Engineer: The target is a Cyanovirin-N domain-containing protein from Rhizoctonia solani, and the binder is a nanobody.

Target sequence: MRFTTIVTLSFITAAFGAPFAKRQEQLNGNVLFCTERDFAGVCARTPPTDGGCKGLNDIFNRNISSFQIEPEGAFVCVLWSDANCQGSNPGGWIRASIADLSVINFENTASSYQCKSA

Starting nanobody: QLQLVESGGGLVQAGGSMRLSCAASGTIRLPLVGWHRQAPGKQRELVARILKRNIIYDDSVKGRFTISRDNTKNTVYLQMNSLKVEDTAVYYCAAVDPREVVEDIIYKYWGQGTQVTVSS

Modelled complex:
């Protein structure tokens, strides 16, 4: 009686897992961040990934003054002073909008952010 | 329609100084403006960019060029000091559309350009 190995079928399933994980990690809703208070200046609006760290690009890096989650309560986010979600994060987990990041002493300070399901 | 108009170019001796101006027509505020240049036979390149307090310079001009703006005149300036023959180019100002939410910098509005010629 021949015993054919089952091991070869397992590797095919693992190869398809990574695209699933990335697609399934996107949160419903958007972050909005702007270079000026009250959502003025230059803005970006994008749906974040669940748990993924996102670096701010060179026009927003250390240059944002307002940040919000759309709609309010859709998820939570934290702003980080350094790249790769490191450094200080005095606002903690943000659930709503901050029209003036100076109120948490974080205007022009964020270099990265991450969001997660609430 | 929005227009960007450069002025201030001309002929200058090496080591000299020159200030370029970029005026925007109309009432639309332009938060992100860049100065670009194109030398003969070369591709257009970013020289300096200003967005609020975020200012970026090409390495070849750091310490010699200063970008600034006057919001009351809706005008962006490029002060060029210690000019070199290599700075000879047509200089363009360009802006993003502030009504669009950006993910990457796309310069939608361009001026006609002003010639800067640096002689030895």
């Amino acid at each position: 009686m021949r015993f054919t190995t089952i091991v070869t079928l397992s590797f095919i399933t693992a190869a398809f897992g990574a695209p699933f994980a990335k697609r399934q990690e996107q949160l419903n809703g958007n972050v909005l961040f702007c270079t000026e208070r009250d959502f003025a200046g230059v803005c970006a609006r994008t749906p974040p990934t669940d748990g993924g760290c996102k670096g701010l690009n060179d026009i927003f890096n250390r240059n944002i003054s307002s940040f919000q989650i759309e709609p309010e309560g859709a998820f939570v986010c934290v702003l980080w002073s350094d790249a790769n979600c490191q450094g200080s994060n005095p606002g903690g987990w943000i659930r709503a909008s901050i029209a003036d990041l100076s109120v948490i002493n974080f205007e022009n300070t964020a270099s990265s952010y991450q969001c997660k399901s609430a | 329609q929005l227009q960007l108009v450069e002025s201030g170019g001309g002929l200058v001796q090496a080591g000299g100084s020159m200030r370029l101006s970029c005026a925007a027509s109309g009432t639309i505020r332009l938060p992100l403006v860049g100065w670009h240049r194109q030398a003969p036979g070369k591709q257009r390149e970013l020289v300096a960019r200003i967005l609020k307090r975020n200012i970026i310079y090409d390495d070849s001009v750091k310490g010699r060029f200063t970008i600034s703006r006057d919001n009351t005149k809706n005008t962006v300036y490029l002060q060029m000091n210690s000019l070199k023959v290599e700075d000879t180019a047509v200089y363009y100002c360009a802006a993003v559309d502030p009504r669009e939410v950006v993910e990457d910098i796309i310069y939608k509005y361009w001026g006609q350009g002003t010639q800067v010629t640096v002689s030895s």

Where is the site?

Analyst: It spans target strands and loops, mainly Leu32 to Thr46 and Lys54 to Ser65, plus Asn108. Numbering is sequential along each chain, without an antibody scheme. All structures and outcomes here are computed, and none is experimentally confirmed.

Engineer: Binder Arg49 forms a salt bridge with target Asp58, which binder Ile56 grazes. Would dropping R49K+I56R mean missing a better binder?

Analyst: No, drop it; predicted binding declines. No reliable pose emerges, so the contacts can't say why.

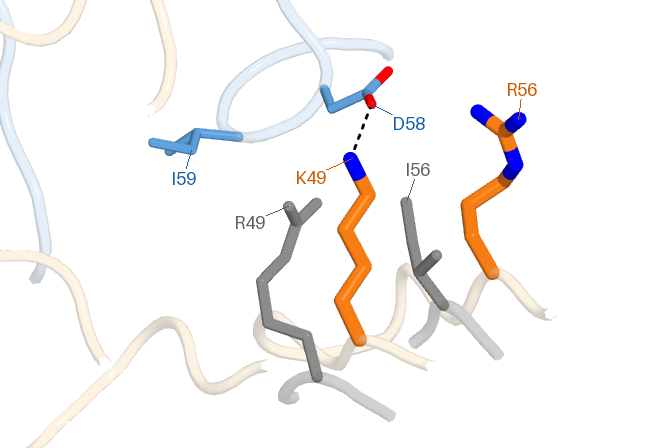
R49K+I56R near target Asp58 and Ile59, with old side chains gray, new ones orange and target residues blue. Only one of the repeated predictions is pictured each time, with dashes for its possible hydrogen bonds; the text follows the consensus of the predictions, so the two can differ.

Engineer: Binder Lys52 hydrogen-bonds to target Ser65, Asn108 and the backbones of Thr35 and Asn63. What's the likely effect of replacing it along with Arg49, in R49L+K52A?

Analyst: Likely a loss in binding, with an uncertain pose. Alanine cannot make those bonds, though either change could be responsible.

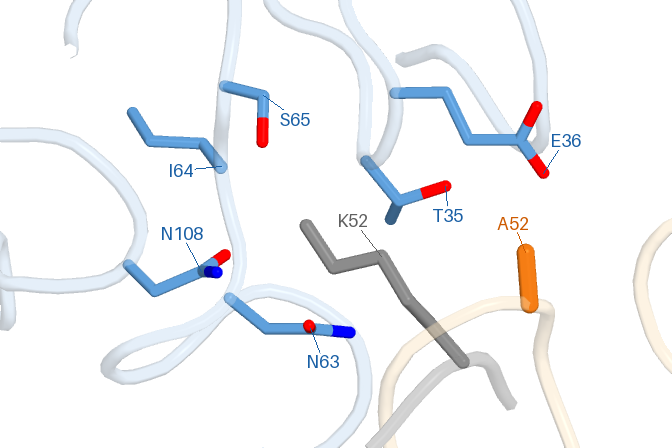
K52A near target Thr35, Asn63, Ser65 and Asn108.

Engineer: Binder Pro31 rests on target Gly41 and Val42, and binder Leu51 on target Thr35, Val42 and Ile59. Predict the consequence of P31L+L51F for engagement.

Analyst: Probably far weaker engagement, with no dependable pose. The larger side chains may crowd this patch.

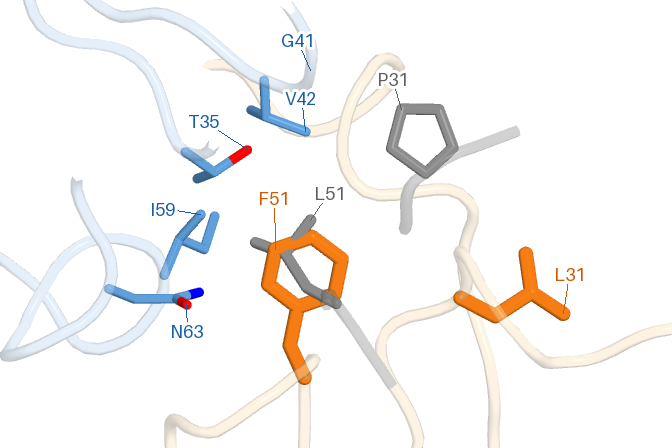
P31L+L51F near target Thr35, Gly41, Val42 and Ile59.

Engineer: Binder Asn54 and Val102 hydrogen-bond to the target backbone at Asp58 and Cys43, respectively. Would skipping N54S+V102E cost me a better binder?

Analyst: No, predicted binding is about the same, so the baseline stays. Both new residues only brush the target, and the contacts don't explain why losing those bonds is tolerated.

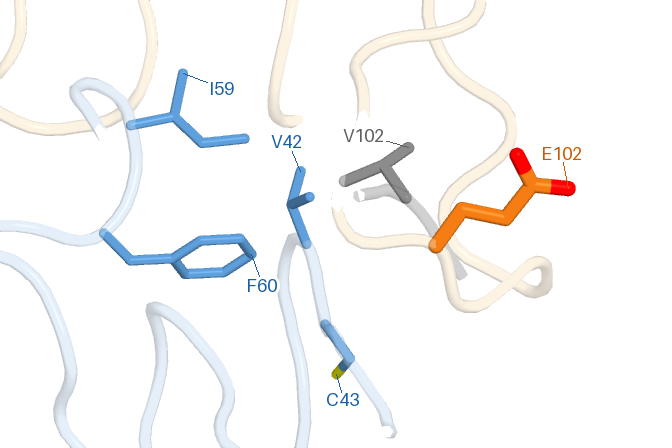
V102E near target Val42, Cys43, Ile59 and Phe60.

Engineer: Binder Arg53 leans on target Asn108, and binder Glu103's backbone bonds to target Asn57. What's the likely effect of R53Y+E103V?

Analyst: Likely a loss in binding. Both changes remove a charge, but the pose is too uncertain to show a cause.

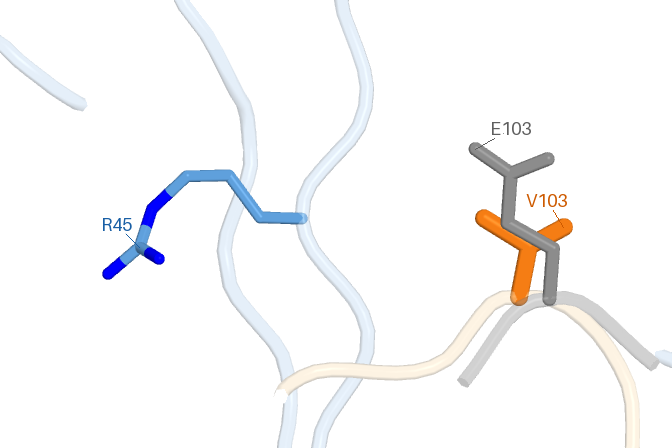
E103V near target Arg45.

Engineer: Binder Val101 sits against target Ala44 and Arg45. Predict the consequence of V101Y.

Analyst: Probably stronger engagement, and this becomes the baseline. Tyr101 lies against target Leu32, Cys43 and Arg45, so its ring plausibly covers more of the strand surface.

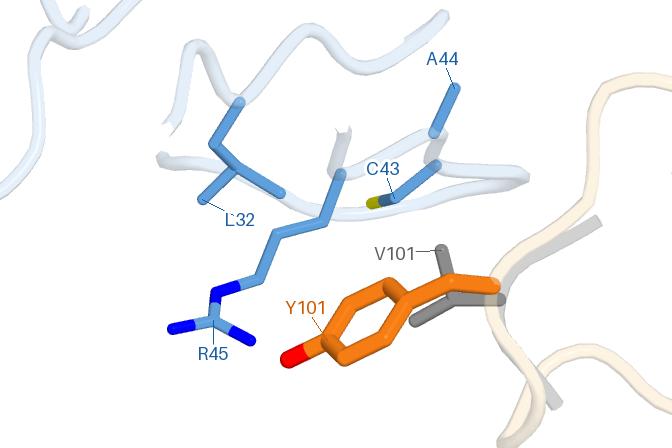
V101Y near target Leu32, Cys43, Ala44 and Arg45.

Engineer: K52H+R53Y replaces the binder's hydrogen-bonding lysine and the arginine beside target Asn108. Would I miss a better binder by dropping it?

Analyst: No, predicted binding falls sharply, without a settled pose. Histidine may not reach lysine's partners, though the tyrosine could also hurt.

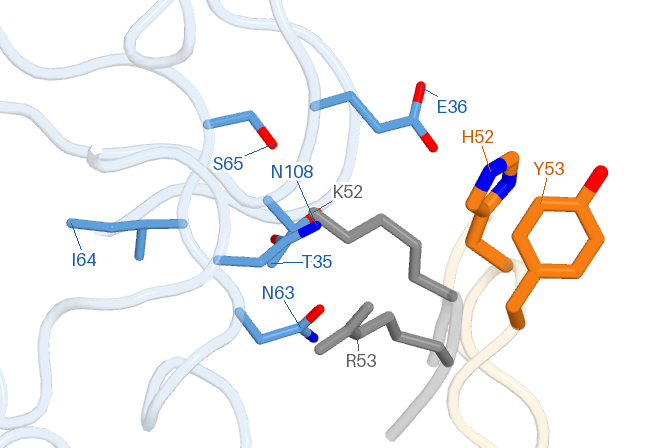
K52H+R53Y near target Thr35, Asn63, Ser65 and Asn108.

Engineer: What's the likely effect of K52Y alone, given that lysine's bonds to target Thr35, Asn63, Ser65 and Asn108?

Analyst: Likely a large loss in binding, with no trustworthy pose. A rigid ring presumably cannot replace a flexible chain whose amine donates several hydrogen bonds.

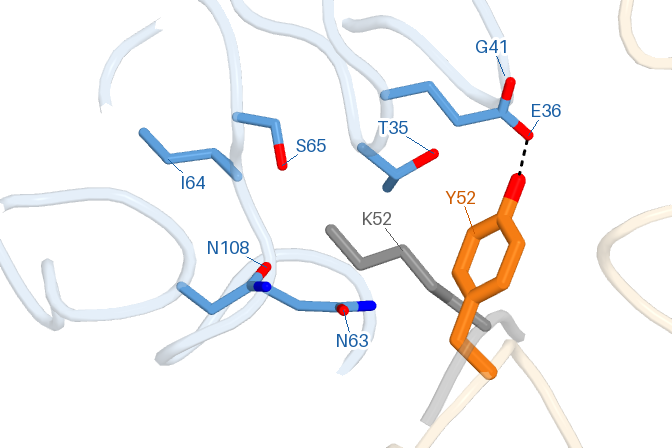
K52Y near target Thr35, Asn63, Ser65 and Asn108.

Engineer: Binder Arg53 contacts target Asn108, while binder Glu100 skims target Cys43. Predict the consequence of R53T+E100I.

Analyst: Probably weaker engagement. Ile100 stays peripheral, Thr53 makes no lasting contact, and binder Leu51 and Lys52 each lose a contact with target Asn63. Arg53 may help seat CDR2, though this variant doesn't isolate it.

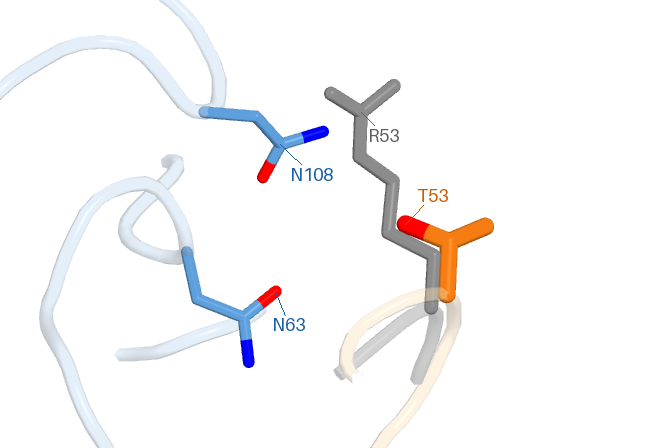
R53T near target Asn63 and Asn108.

Engineer: Binder Leu51 touches target Thr35, Val42 and Ile59; binder Val102 touches target Phe60 and pairs with Cys43's backbone. Would dropping L51V+V102T mean missing a better binder?

Analyst: Yes, keep it as the baseline; predicted binding is far better. Val51 leaves target Thr35, and Thr102 leaves Phe60 but keeps the backbone pairing. Binder Arg53 and Asn54 gain hydrogen bonds to target Asn63 and Asn61, respectively. The smaller valine may let CDR2 settle closer, but either change could contribute.

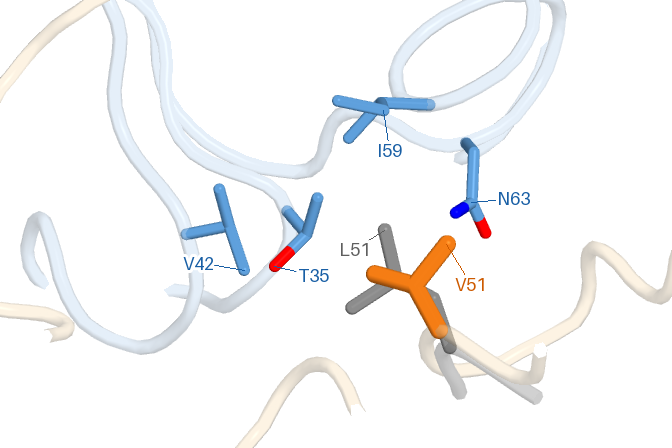
L51V near target Thr35, Val42, Ile59 and Asn63.

Engineer: Binder Arg49 now only grazes target Asp58 and Ile59, while binder Asn54 bonds to the target backbone at Asp58 and Asn61. What's the likely effect of R49L+N54P?

Analyst: Likely a large loss in binding. Leu49 brushes target Ile59, Pro54 has no stable contact, and binder Val51 and Arg53 lose their backbone bonds to target Asn63. Proline donates no hydrogen bonds and may distort the loop.

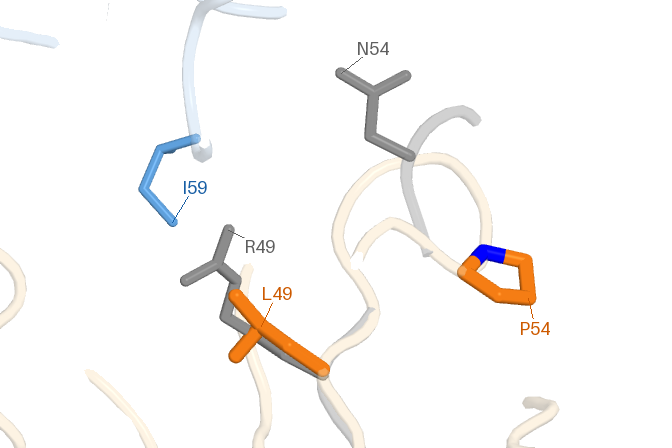
R49L+N54P near target Ile59, with the old binder overlaid on the new pose.

Engineer: Binder Tyr101 covers target Leu32 and Cys43 through Arg45. Binder Glu103 touches target Phe33, salt-bridges Lys54 and bonds to Asn57. Predict the consequence of Y101V+E103G.

Analyst: Probably weaker engagement. Val101 keeps only target Cys43 and Arg45, and Gly103 trades its contacts for a backbone bond to Cys43. Lost packing and lost charge pairing could both matter.

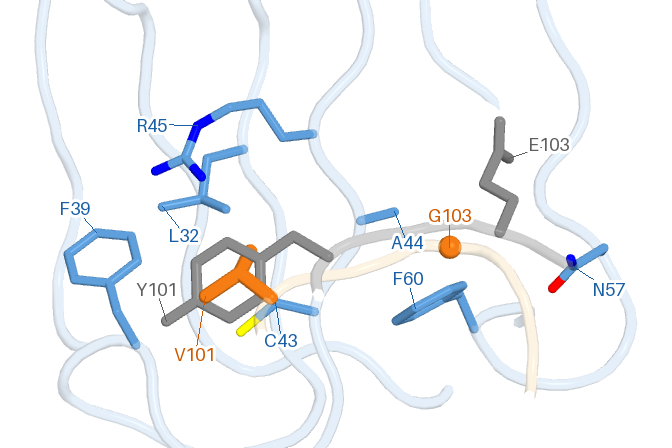
Y101V+E103G near target Leu32, Cys43, Arg45 and Asn57.

Engineer: The binder's own Leu32 nestles against target Val42 and Ile59. Would omitting L32E cost me a better binder?

Analyst: No, predicted binding drops steeply. Glu32 hardly reaches target Val42, and binder Thr102 loses its bond to target Cys43. A charge probably suits this hydrophobic patch poorly.

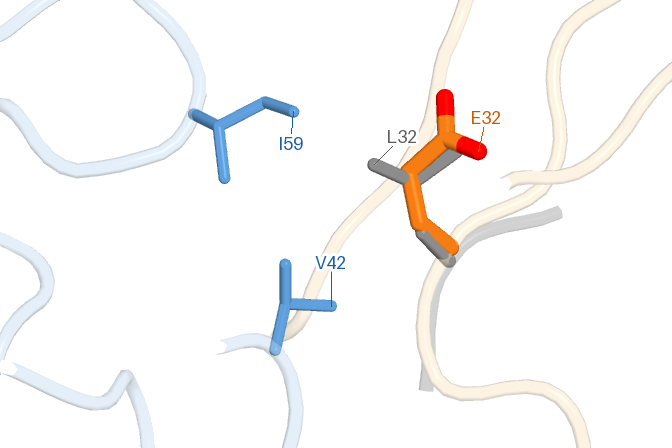
L32E near target Val42 and Ile59.

Engineer: Binder Arg29 forms a salt bridge with target Glu36. What's the likely effect of R29Y?

Analyst: Likely no real change, so Arg29 stays. Tyrosine lies against Glu36 and hydrogen-bonds to it, which may compensate.

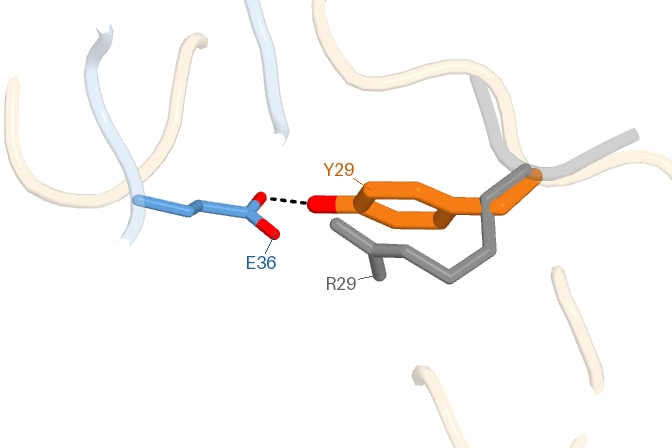
R29Y near target Glu36.

Engineer: N54S+Y101V alters the binder's links to target Asp58, Asn61 and Asn63, and its ring on the strands. Predict the consequence.

Analyst: Probably weaker engagement. Ser54 keeps only the bond to target Asp58, Val101 misses target Leu32, and binder Glu103 shifts from target Phe33 to Ala44. Both replacements may be too short.

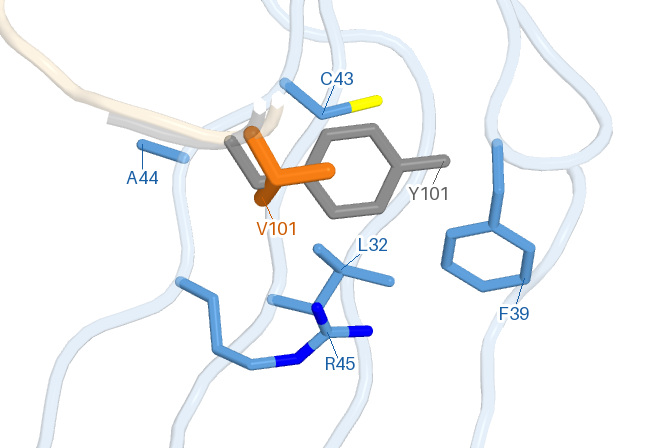
Y101V near target Leu32, Cys43, Ala44 and Arg45.

Engineer: Binder Pro31 rests on target Gly41 and Val42, and binder Arg49 skims target Asp58 and Ile59. Would dropping P31V+R49Y mean missing a better binder?

Analyst: Yes, keep it as the baseline; predicted binding improves. Both new residues keep the old contacts, while binder Leu32 loses target Val42, so the contacts don't explain the gain.

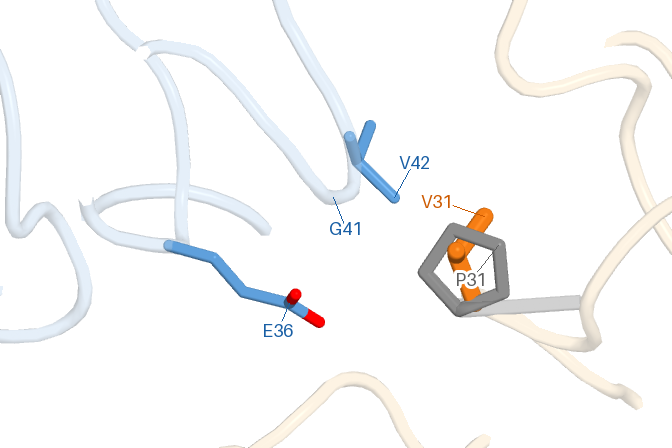
P31V near target Glu36, Gly41 and Val42.

Engineer: Binder Asn54 still bonds to target Asp58 and Asn61 and touches Asn63. What's the likely effect of N54R?

Analyst: Likely a large loss in binding. Arg54 keeps both bonds and leans on Asp58. However, binder Ile56 loses its packing there, and binder Arg53 loses bonds to the target backbone at Arg62 and Asn108. The long side chain may displace its neighbors.

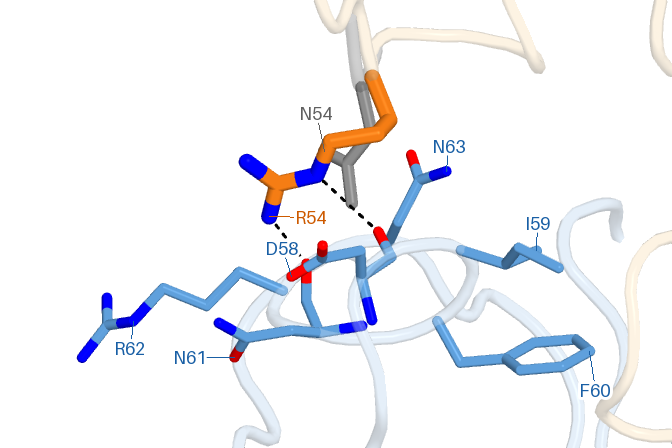
N54R near target Asp58, Asn61, Arg62 and Asn63.

Engineer: Binder Val31 contacts target Gly41 and Val42, and binder Tyr101 covers the strands. Would skipping V31I+Y101F cost me a better binder?

Analyst: No, predicted binding is far worse. Ile31 only grazes target Val42, Phe101 loses target Leu32 and Ala44, and binder Glu103 leaves target Phe33. Extra bulk at 31 or the missing hydroxyl at 101 could be responsible.

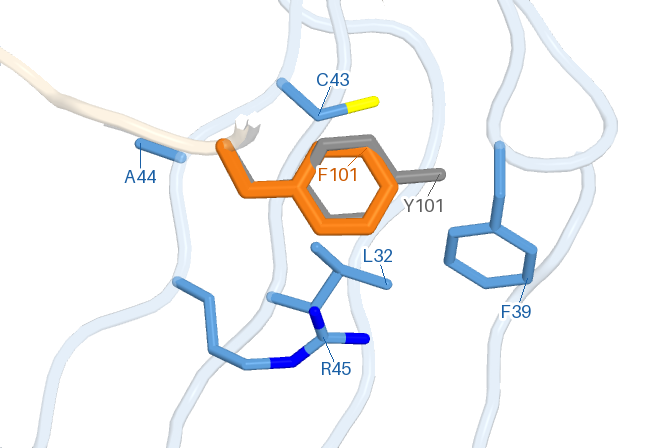
Y101F near target Leu32, Cys43, Ala44 and Arg45.

Engineer: Which design is best overall?

Analyst: P31V+R49Y+L51V+V101Y+V102T, which is predicted to bind far better than the start.

Final sequence: QLQLVESGGGLVQAGGSMRLSCAASGTIRLVLVGWHRQAPGKQRELVAYIVKRNIIYDDSVKGRFTISRDNTKNTVYLQMNSLKVEDTAVYYCAAVDPREYTEDIIYKYWGQGTQVTVSS

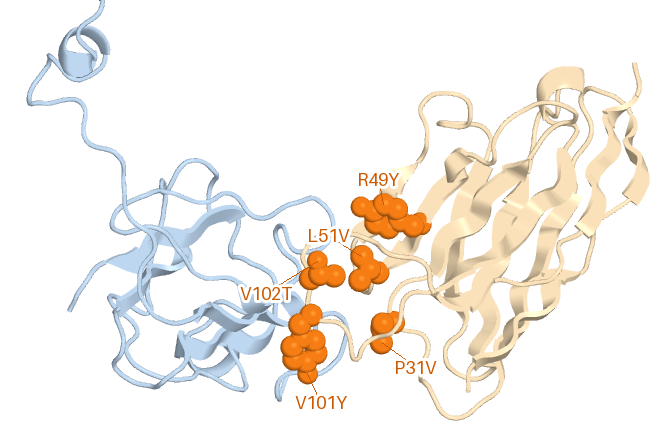
The final complex, with the target pale blue, the binder pale orange and side chains that differ from the start as orange spheres.

Engineer: What does this target want from a binder?

Analyst: The predictions favor hydrophobic side chains around target Val42 and Ile59: leucine at binder position 32 and compact valines at 31 and 51. In CDR2, they favor Lys52, Arg53 and Asn54 donating hydrogen bonds to the target backbone. In CDR3, they favor Tyr101 across the strands, Thr102's backbone paired with target Cys43, and an acidic Glu103 facing target Lys54.

Among the retained changes, only V101Y shows its benefit alone, and binder position 29 accepts arginine or tyrosine. The predictions argue against glutamate at binder position 32, a ring at 52 and arginine at 54. Less certainly, because those changes come in pairs, they disfavor proline at 54 and extra bulk at 31 or 51.